An antibody Fv against an FeS cluster biogenesis protein

The surface our binder covers combines a patch of helix and strand, an acidic loop, a glycine-rich loop and the tail of the chain. It belongs to an FeS cluster biogenesis domain-containing protein from an Acidobacteriota bacterium. Every structure and every verdict on binding here comes from prediction, with nothing measured.

The target sequence: MKIDLTPDAAEHLKRDLDGRILRIAFTTGCGGSGYRLASASEPLDGDRVIELDGVRVALDEMAASRLDGAVIIYDAEEDGYSLDHPDAVEAAWCG

The starting antibody Fv: VH: EVQLVQSGAEVKKPGSSVKVSCKASGGTFSNSAISWVRQAPGQGLEWMGGIIGLNGATNYAQKFQGRVTITADESTSTAYMELSSLRSEDTAVYYCARGPHPSYYLPEIKVSWGQGTLVTVSS VL: NFMLTQPHSVSESPGKTVTISCTRSSGSIDPDNLYWYQQRPGSAPTTVIYRDGRRPSGVPDRFSGSIDSSSNSASLTISGLKTEDEADYYCQSVDFSTGYVVFGGGTKLTVL

Modelled complex:
Amino acid sequence: MKIDLTPDAAEHLKRDLDGRILRIAFTTGCGGSGYRLASASEPLDGDRVIELDGVRVALDEMAASRLDGAVIIYDAEEDGYSLDHPDAVEAAWCG
Amino acid sequence: EVQLVQSGAEVKKPGSSVKVSCKASGGTFSNSAISWVRQAPGQGLEWMGGIIGLNGATNYAQKFQGRVTITADESTSTAYMELSSLRSEDTAVYYCARGPHPSYYLPEIKVSWGQGTLVTVSS
Amino acid sequence: NFMLTQPHSVSESPGKTVTISCTRSSGSIDPDNLYWYQQRPGSAPTTVIYRDGRRPSGVPDRFSGSIDSSSNSASLTISGLKTEDEADYYCQSVDFSTGYVVFGGGTKLTVL
């Protein structure tokens, strides 16, 4: 599994996560399908966990199989993080 | 801080439709999702559906599928909820709420609520 | 589908501490999608805890949120109770299989 962080994302994520995990999950029921990013205290059962530059990233089974080569990007205008990958369709709505 | 301002109270006849607006001031929908939640008199909060403001993707609770339509006008930062085929049990306060866009991890964004819109369906 | 179960009511005296529980019926409780809302009579809900136990600015630090994975529940704790804390409190999460927002049934807090 080859997932990466931009240097900017790694620096900001360490501070924003404060030791928590960034979780990437595929969802199918949110008015469509897509990948959701959220912080988590711990991985869910069955998650693939990797460590990138001091950031723990947990991926569910679908994300782990589909997102090889993905890059986590910091967006300074939104003050947030998104996923850059050809298969990373914009997520369906999840409240 | 984004504030959500909703349209005013409405009185409707059974079988008609209502369209409630929710304008975001001091911000946009680009990094957020808008939910619609109703509360019948003396009851709890009931989620109806929502929309992602940037691309307009929607999701509706199964109970309201086919009767509710949620739209947004990004140029005016306004979301709309239309409920058709109204019945007396649709009498409620309707709220909009703004939360984070699911495709982004936005550590600083929080949920904000509109002031509510009373819709009375008189039989 | 899951439900979030809250006690119907709780009461406590000013200056004391109260805890309101929110138990998820199936699947693991998700601390990053667990929100608490306060609703005073006649008013819109306001957020007092958002994901991961964070407080919006303006919410006093006597409000705190926590997760207990072993009981599959969340708790809202209010210390140093004031009469102004008398309100209905709702927990909320998301069912990610459907994208549906799920609210707890609400808890009426009375400050005696």
């Amino acid at each position: 599994m080859k997932i990466d962080l931009t240097p900017d994302a790694a620096e900001h994520l360490k501070r924003d996560l404060d030791g928590r995990i960034l979780r990437i999950a595929f969802t199918t029921g949110c008015g469509g399908s897509g990948y959701r990013l959220a912080s988590a205290s711990e991985p869910l059962d069955g998650d693939r966990v990797i460590e990138l530059d001091g950031v723990r990233v947990a991926l569910d089974e679908m994300a782990a199989s589909r997102l090889d080569g993905a890059v986590i990007i910091y967006d300074a205008e939104e003050d947030g993080y998104s996923l850059d990958h050809p298969d990373a369709v914009e997520a369906a709505w999840c409240g | 801080e984004v504030q959500l301002v909703q349209s005013g109270a409405e009185v409707k006849k059974p079988g008609s439709s209502v369209k409630v607006s929710c304008k975001a001031s001091g911000g946009t929908f680009s990094n957020s999702a808008i939910s619609w939640v109703r509360q019948a008199p003396g009851q709890g909060l009931e989620w109806m559906g929502g929309i992602i403001g940037l691309n307009g993707a929607t999701n509706y609770a199964q109970k309201f599928q086919g009767r509710v339509t949620i739209t947004a006008d990004e140029s005016t930062s306004t979301a709309y909820m239309e409920l058709s085929s109204l019945r007396s049990e649709d009498t409620a306060v309707y709220y909009c709420a703004r939360g984070p866009h699911p495709s982004y991890y936005l550590p600083e964004i929080k949920v904000s609520w509109g002031q509510g819109t009373l819709v009375t369906v008189s039989s | 589908n899951f439900m979030l179960t809250q006690p119907h009511s709780v009461s406590e005296s000013p200056g004391k501490t109260v805890t309101i529980s929110c138990t998820r019926s199936s699947g693991s409780i998700d601390p990053d999608n667990l929100y608490w809302y306060q609703q005073r009579p006649g008013s819109a809900p306001t957020t007092v805890i958002y994901r991961d136990g964070r407080r919006p600015s303006g919410v006093p630090d006597r409000f705190s949120g926590s997760i207990d994975s072993s009981s599959n529940s969340a708790s809202l704790t209010i210390s140093g109770l004031k009469t102004e804390d008398e309100a209905d409190y709702y927990c909320q999460s998301v069912d990610f299989s459907t994208g549906y927002v799920v609210f707890g049934g609400g808890t009426k807090l009375t400050v005696l």

The prefixes H: and L: mark the binder's heavy and light chains, and residues without a prefix are the target's. Numbering runs sequentially along each chain. Each variant is made from, and compared with, the best design so far, which we call the working design.

We begin with H:S103R, L:D52K and L:V94S, and computed binding goes down. The variant cannot be placed reliably, so we have only the old contacts to go on. H:S103, in CDR-H3, lies lightly against the target, L:D52 forms a salt bridge with R20, and L:V94 rests against G95. Added bulk, reversed charge or lost nonpolar contact could each be responsible.

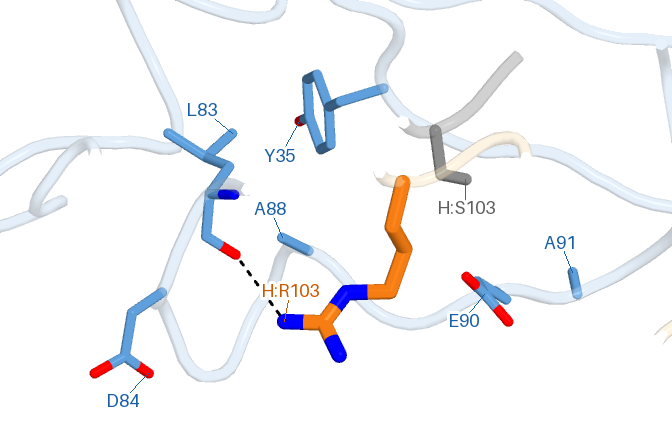
H:S103R near Y35, L83 and A88, with the old side chain gray, the new one orange and target residues blue. Each close-up shows one of several predicted models, with close polar atoms joined by dashes; some don't hold up in repeat predictions, and the text doesn't count them.

With H:S30F, H:P102A and L:D32N, predicted affinity is lower, and no dependable complex emerges. In the working design, H:P102 sits against W93 and C94 and shares a backbone hydrogen bond with L37, while L:D32 bonds to S39 and H:S30 has no regular partner. Losing proline's rigidity may loosen CDR-H3, but that change is not isolated.

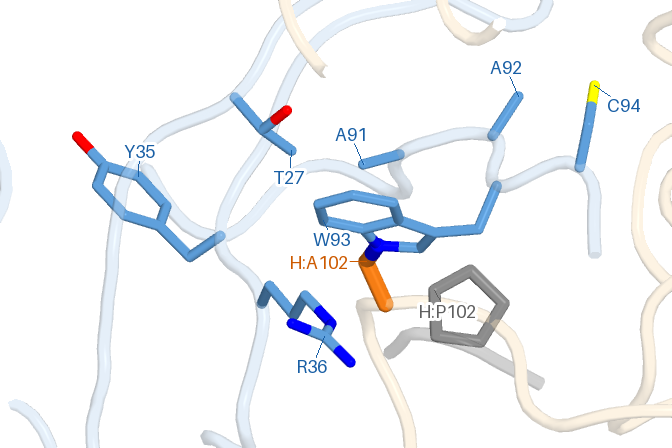
H:P102A with R36, W93 and C94.

H:G50F, alone in CDR-H2, is inferior by the score. The glycine just grazes W93, and with phenylalanine the binder's placement becomes uncertain. A ring here probably takes up room that the target's tryptophan needs.

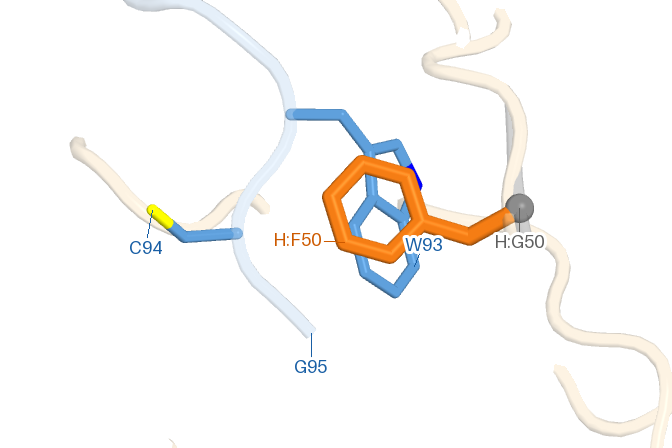
H:G50F laid onto the earlier design's pose, beside W93, C94 and G95.

Next comes L:V101L in CDR-L3, which is predicted to bind more weakly. Valine makes only glancing contact with W93 and G95, and the leucine variant finds no convincing position. Both are hydrophobic, so the difference may lie in length or branching.

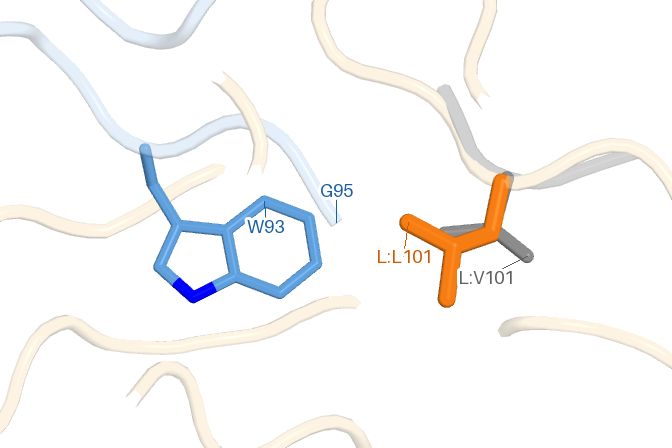
L:V101L laid onto the earlier design's pose, beside W93 and G95.

When H:S35F, H:P107L and L:T98V come together, the modelled interface deteriorates. H:P107 normally lies against D16 and Y81, while H:S35 skims W93 and L:T98 skims C30. The new geometry is too uncertain to read, though crowding near W93 and a reshaped CDR-H3 are both plausible.

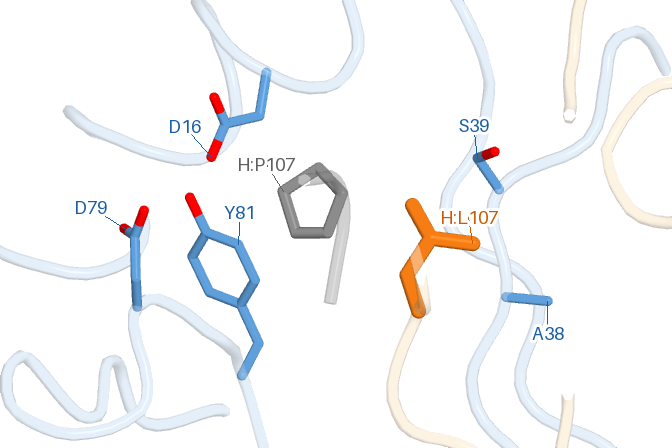
H:P107L laid onto the earlier design's pose, near D16 and Y81.

Now take H:L106K in CDR-H3: computed binding goes up. Leucine lies against E78 but cannot answer its charge. Lysine keeps that contact and adds a salt bridge, which likely explains the gain, since it offers both a hydrocarbon stem and a positive tip. Elsewhere, H:N55 gains a hydrogen bond to the A91 backbone. This becomes the working design.

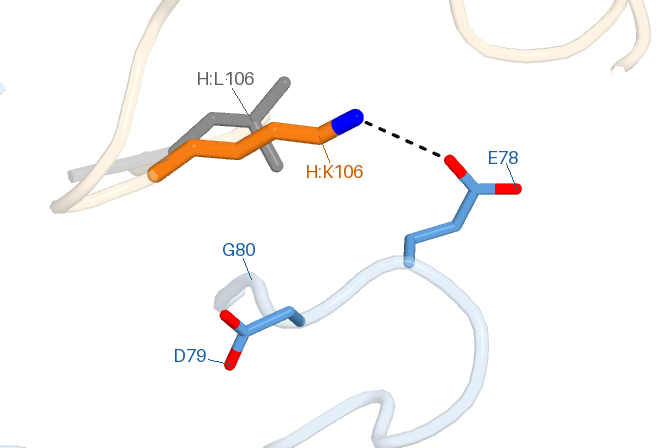
H:L106K beside E78, D79 and G80.

The variant with H:P102F, L:D52F and L:F96Y is predicted to bind more tightly. H:P102 is only loosely engaged in the working design, whereas phenylalanine spreads across S33 through R36 and makes a backbone bond with L37. L:F52 gives up the R20 salt bridge, and L:Y96 keeps R36 but leaves C94. H:L54 also settles against V89. The new packing may outweigh the losses, though no single change can claim the credit. All three are carried forward.

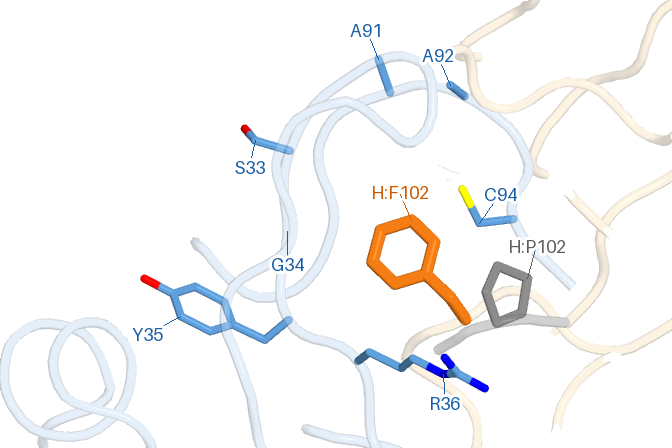
H:P102F with S33, G34, Y35 and R36.

For H:G26R, L:Y35R and L:Y96L, predicted affinity is much lower. Neither arginine finds a lasting partner, and L:L96 exchanges contact with R36 for a backbone bond to C30. CDR-H3 also loses the hydrogen bonds from H:F102 to L37 and from H:K106 to the E78 backbone, suggesting a disturbance beyond the changed sites.

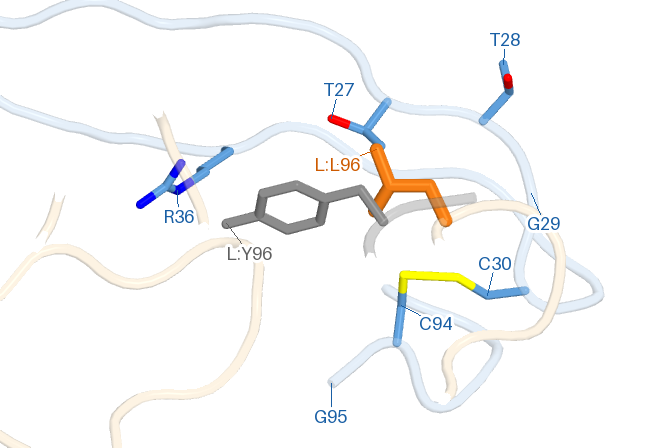
L:Y96L near G29, C30 and R36.

Combine H:N31Y, H:R98H and L:T98F, and computed binding goes down sharply. H:Y31 leans on E78 where asparagine bonded to D75, and L:F98 remains marginal near C30. Histidine, shorter than arginine and mostly neutral, loses the salt bridge between H:R98 and E78. That is a plausible cost, although H:Y104 also loses its bond to D75.

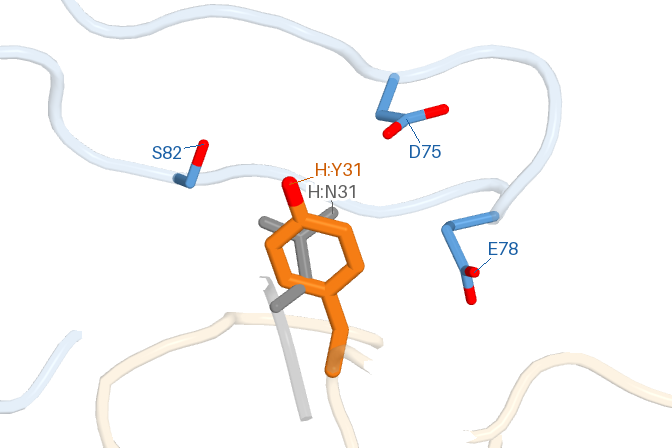
H:N31Y with D75, E78 and S82.

H:S103V, L:R54H and L:Y96F give a variant far inferior by the score. The H:S103 hydroxyl bonds to the backbones of Y35 and A88, whereas valine can only rest against Y35. L:F96 leaves R36 and scarcely reaches G29. Removing the positive charge of L:R54 near R20 looks sensible, but any benefit appears to be outweighed.

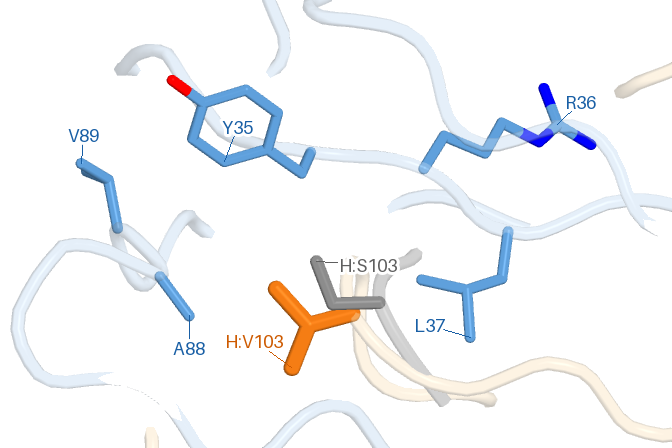
H:S103V near Y35, L37 and A88.

With H:H101M, H:Y105S and L:G99F, the modelled interface deteriorates badly, leaving no trustworthy arrangement. H:H101 and L:G99 make only faint contacts beforehand. H:Y105, however, nestles among L13, L17, L22, L37, A38, S39 and Y81. Serine could hardly fill this largely hydrophobic pocket, which makes it the leading suspect.

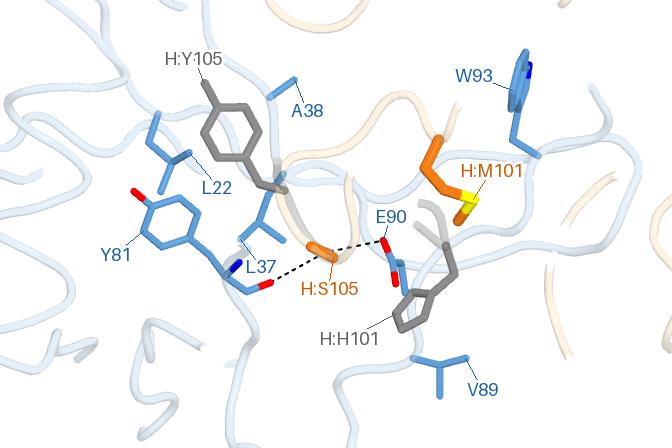
H:Y105S and H:H101M with L22, L37, Y81 and V89.

Now consider H:P100I, H:F102P and L:Y96F, for which predicted affinity is much higher. The latter two restore starting residues. H:P102 meets R36 and C94 while keeping the L37 backbone bond, and L:F96 moves from R36 to G29 and C30, bonding to the C30 backbone. H:I100 only brushes E78, where proline had no stable contact, so its own contact explains little. Elsewhere, H:T28 gains a bond to D75, H:N55 gains one to the V89 backbone, and H:I52 reaches A91. Shifting the proline along CDR-H3 may let the neighbouring loops seat better. We keep all three changes.

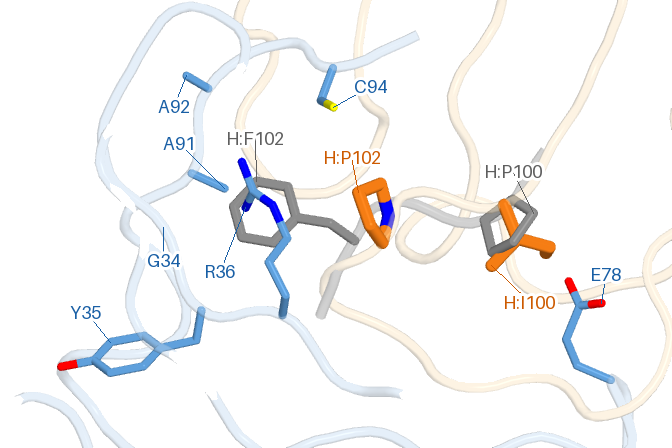
H:F102P and H:P100I with R36, E78 and C94.

H:G27R, in CDR-H1, is predicted to bind more weakly. Glycine bonds to E77 through its backbone; arginine instead lies against E77 and forms a salt bridge, while H:K106 loses its packing with E78. Perhaps the loop needs glycine's conformational freedom more than another charge pair.

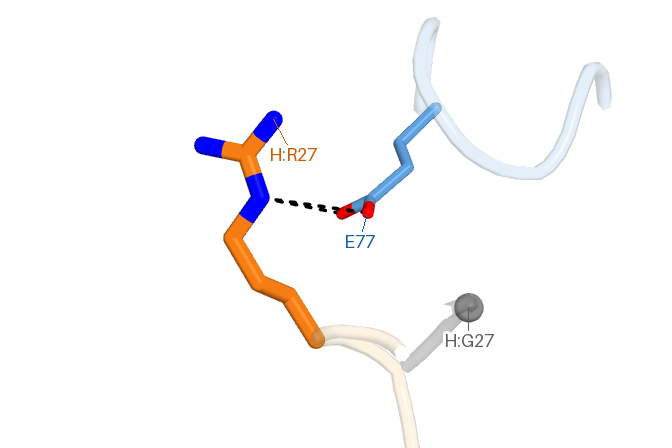
H:G27R beside E77, with the old binder laid onto the new pose.

Next door, H:T28N leaves computed binding about the same. Asparagine preserves both the hydrogen bond to D75 and the backbone bond to E78, and its extra contact with E78 brings no clear benefit. Either small polar residue seems to serve, and the working design keeps threonine.

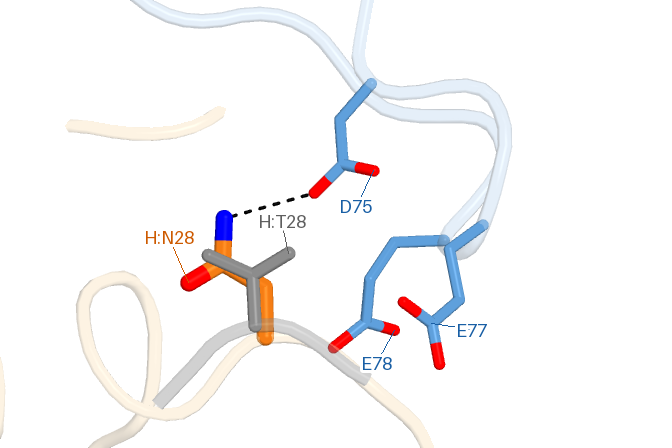
H:T28N with D75, E77 and E78.

With H:Y105N alone, computed binding goes down steeply. Tyrosine's pocket contacts and its backbone pairing with Y81 disappear. The binder adopts a different pose, in which asparagine bonds to the Y35 backbone. Together with the earlier serine variant, this suggests that a small polar side chain cannot replace the ring.

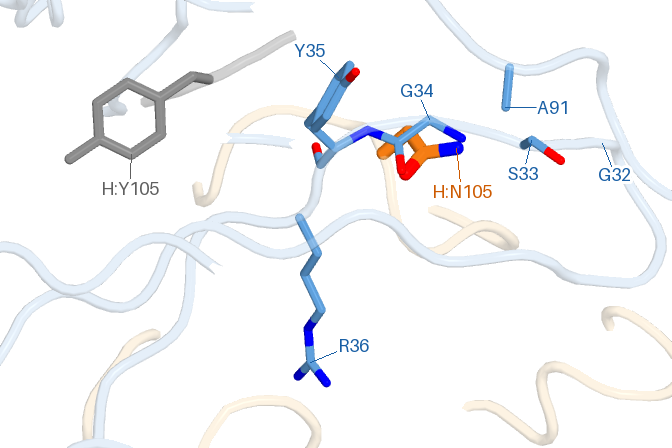
H:Y105N near G34, Y35 and R36, with the old binder laid onto the new pose.

The combination of H:L54H, H:S103R and H:Y104W is far inferior by the score. Arginine reaches the backbones of L83 and A88, and tryptophan extends tyrosine's contact with S82 to D75, G80 and Y81. But histidine nearly lets go of V89, and the links from H:G27 to E77, H:N55 to V89 and H:P102 to R36 vanish. The larger residues may win local contacts by displacing the rest of the interface.

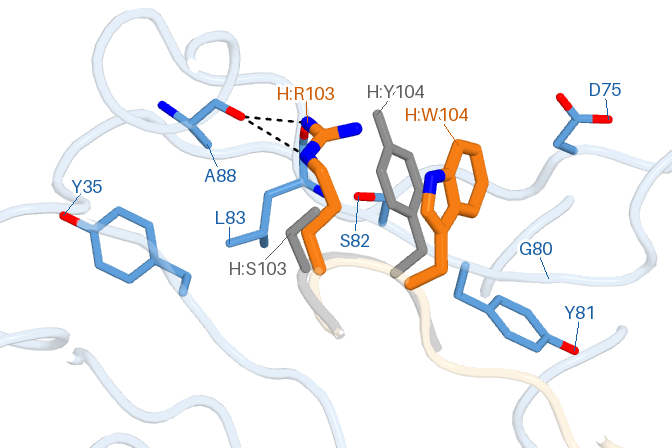
H:Y104W and H:S103R with D75, Y81, S82, L83 and A88.

Under H:G26H, H:G27R and H:G50L, the modelled interface deteriorates greatly. H:R27 bonds to the E77 backbone and forms a salt bridge with E78, but H:T28 loses its bonds to D75 and E78. Neither H:H26 nor H:L50 holds on to the target, and framework residue H:W47 parts from W93. As before, replacing these glycines seems to unsettle their surroundings.

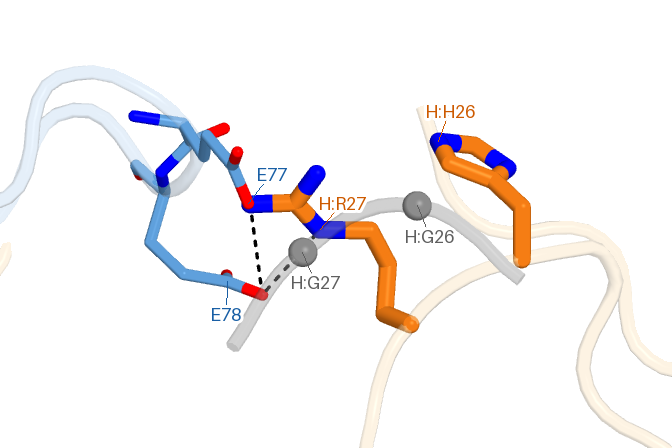
H:G27R and H:G26H beside E77 and E78.

For H:N55F, in CDR-H2, predicted affinity is lower. Asparagine bonds to the backbones of V89 and A91, while phenylalanine merely lies against V89. Its neighbours H:I52 and H:L54 also lose contact with A91 and V89 respectively. Although those target residues are hydrophobic, what this position apparently needs to satisfy is their polar backbone.

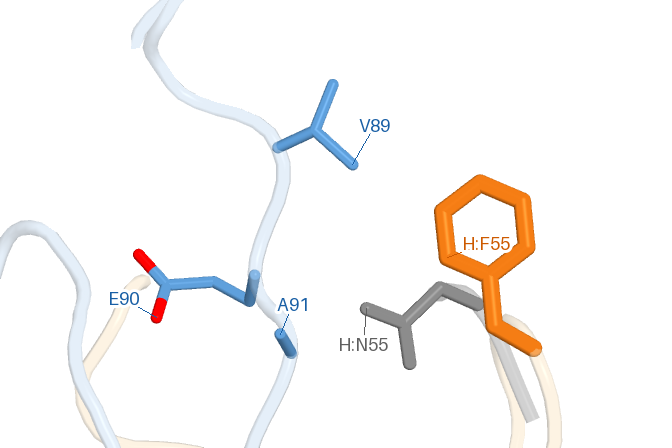
H:N55F with V89, E90 and A91.

The best design overall is therefore the one produced by H:P100I, H:F102P and L:Y96F. After the reversions, it differs from the start by H:P100I, H:L106K and L:D52F. It is predicted to bind far more tightly than the start, with a confidently modelled interface.

Its sequence: VH: EVQLVQSGAEVKKPGSSVKVSCKASGGTFSNSAISWVRQAPGQGLEWMGGIIGLNGATNYAQKFQGRVTITADESTSTAYMELSSLRSEDTAVYYCARGIHPSYYKPEIKVSWGQGTLVTVSS VL: NFMLTQPHSVSESPGKTVTISCTRSSGSIDPDNLYWYQQRPGSAPTTVIYRFGRRPSGVPDRFSGSIDSSSNSASLTISGLKTEDEADYYCQSVDFSTGYVVFGGGTKLTVL

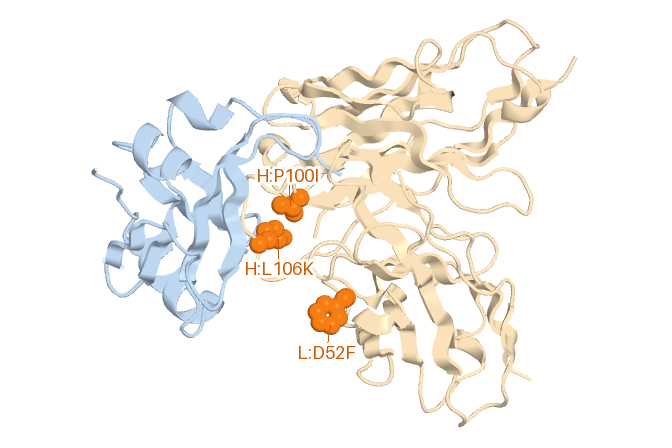
The whole final complex, with the target pale blue, the binder pale orange and side chains that differ from the start as orange spheres.

So what does this target want from a binder? The predictions favor a large aromatic residue at H:Y105, filling the leucine-lined pocket beside Y81, with H:P102 pairing backbones with L37 and H:P107 resting against D16 and Y81. At E78 they favor positive side chains, H:R98 and H:K106, and the lysine is the only gain traced to a single change. A small polar residue at H:28 suits D75. The retained H:I100 and L:F52 make little direct contact, and their separate contributions are unknown.

Along the target's tail, the favored design surrounds W93 with H:A33, H:W47, H:I52 and H:N59, covers V89 with the hydrophobic H:L54, and offers H:N55 to the exposed backbone. On the light chain, L:V94 and L:V101 meet G95, and the aromatic L:F96 covers G29 and C30.

The predictions argue against making H:105 small and polar, putting bulk in place of H:G27 or H:G50, lengthening L:V101, or trading the hydrogen bonds of H:N55 for a nonpolar ring. A new salt bridge or a larger side chain has to be weighed against the contacts it displaces.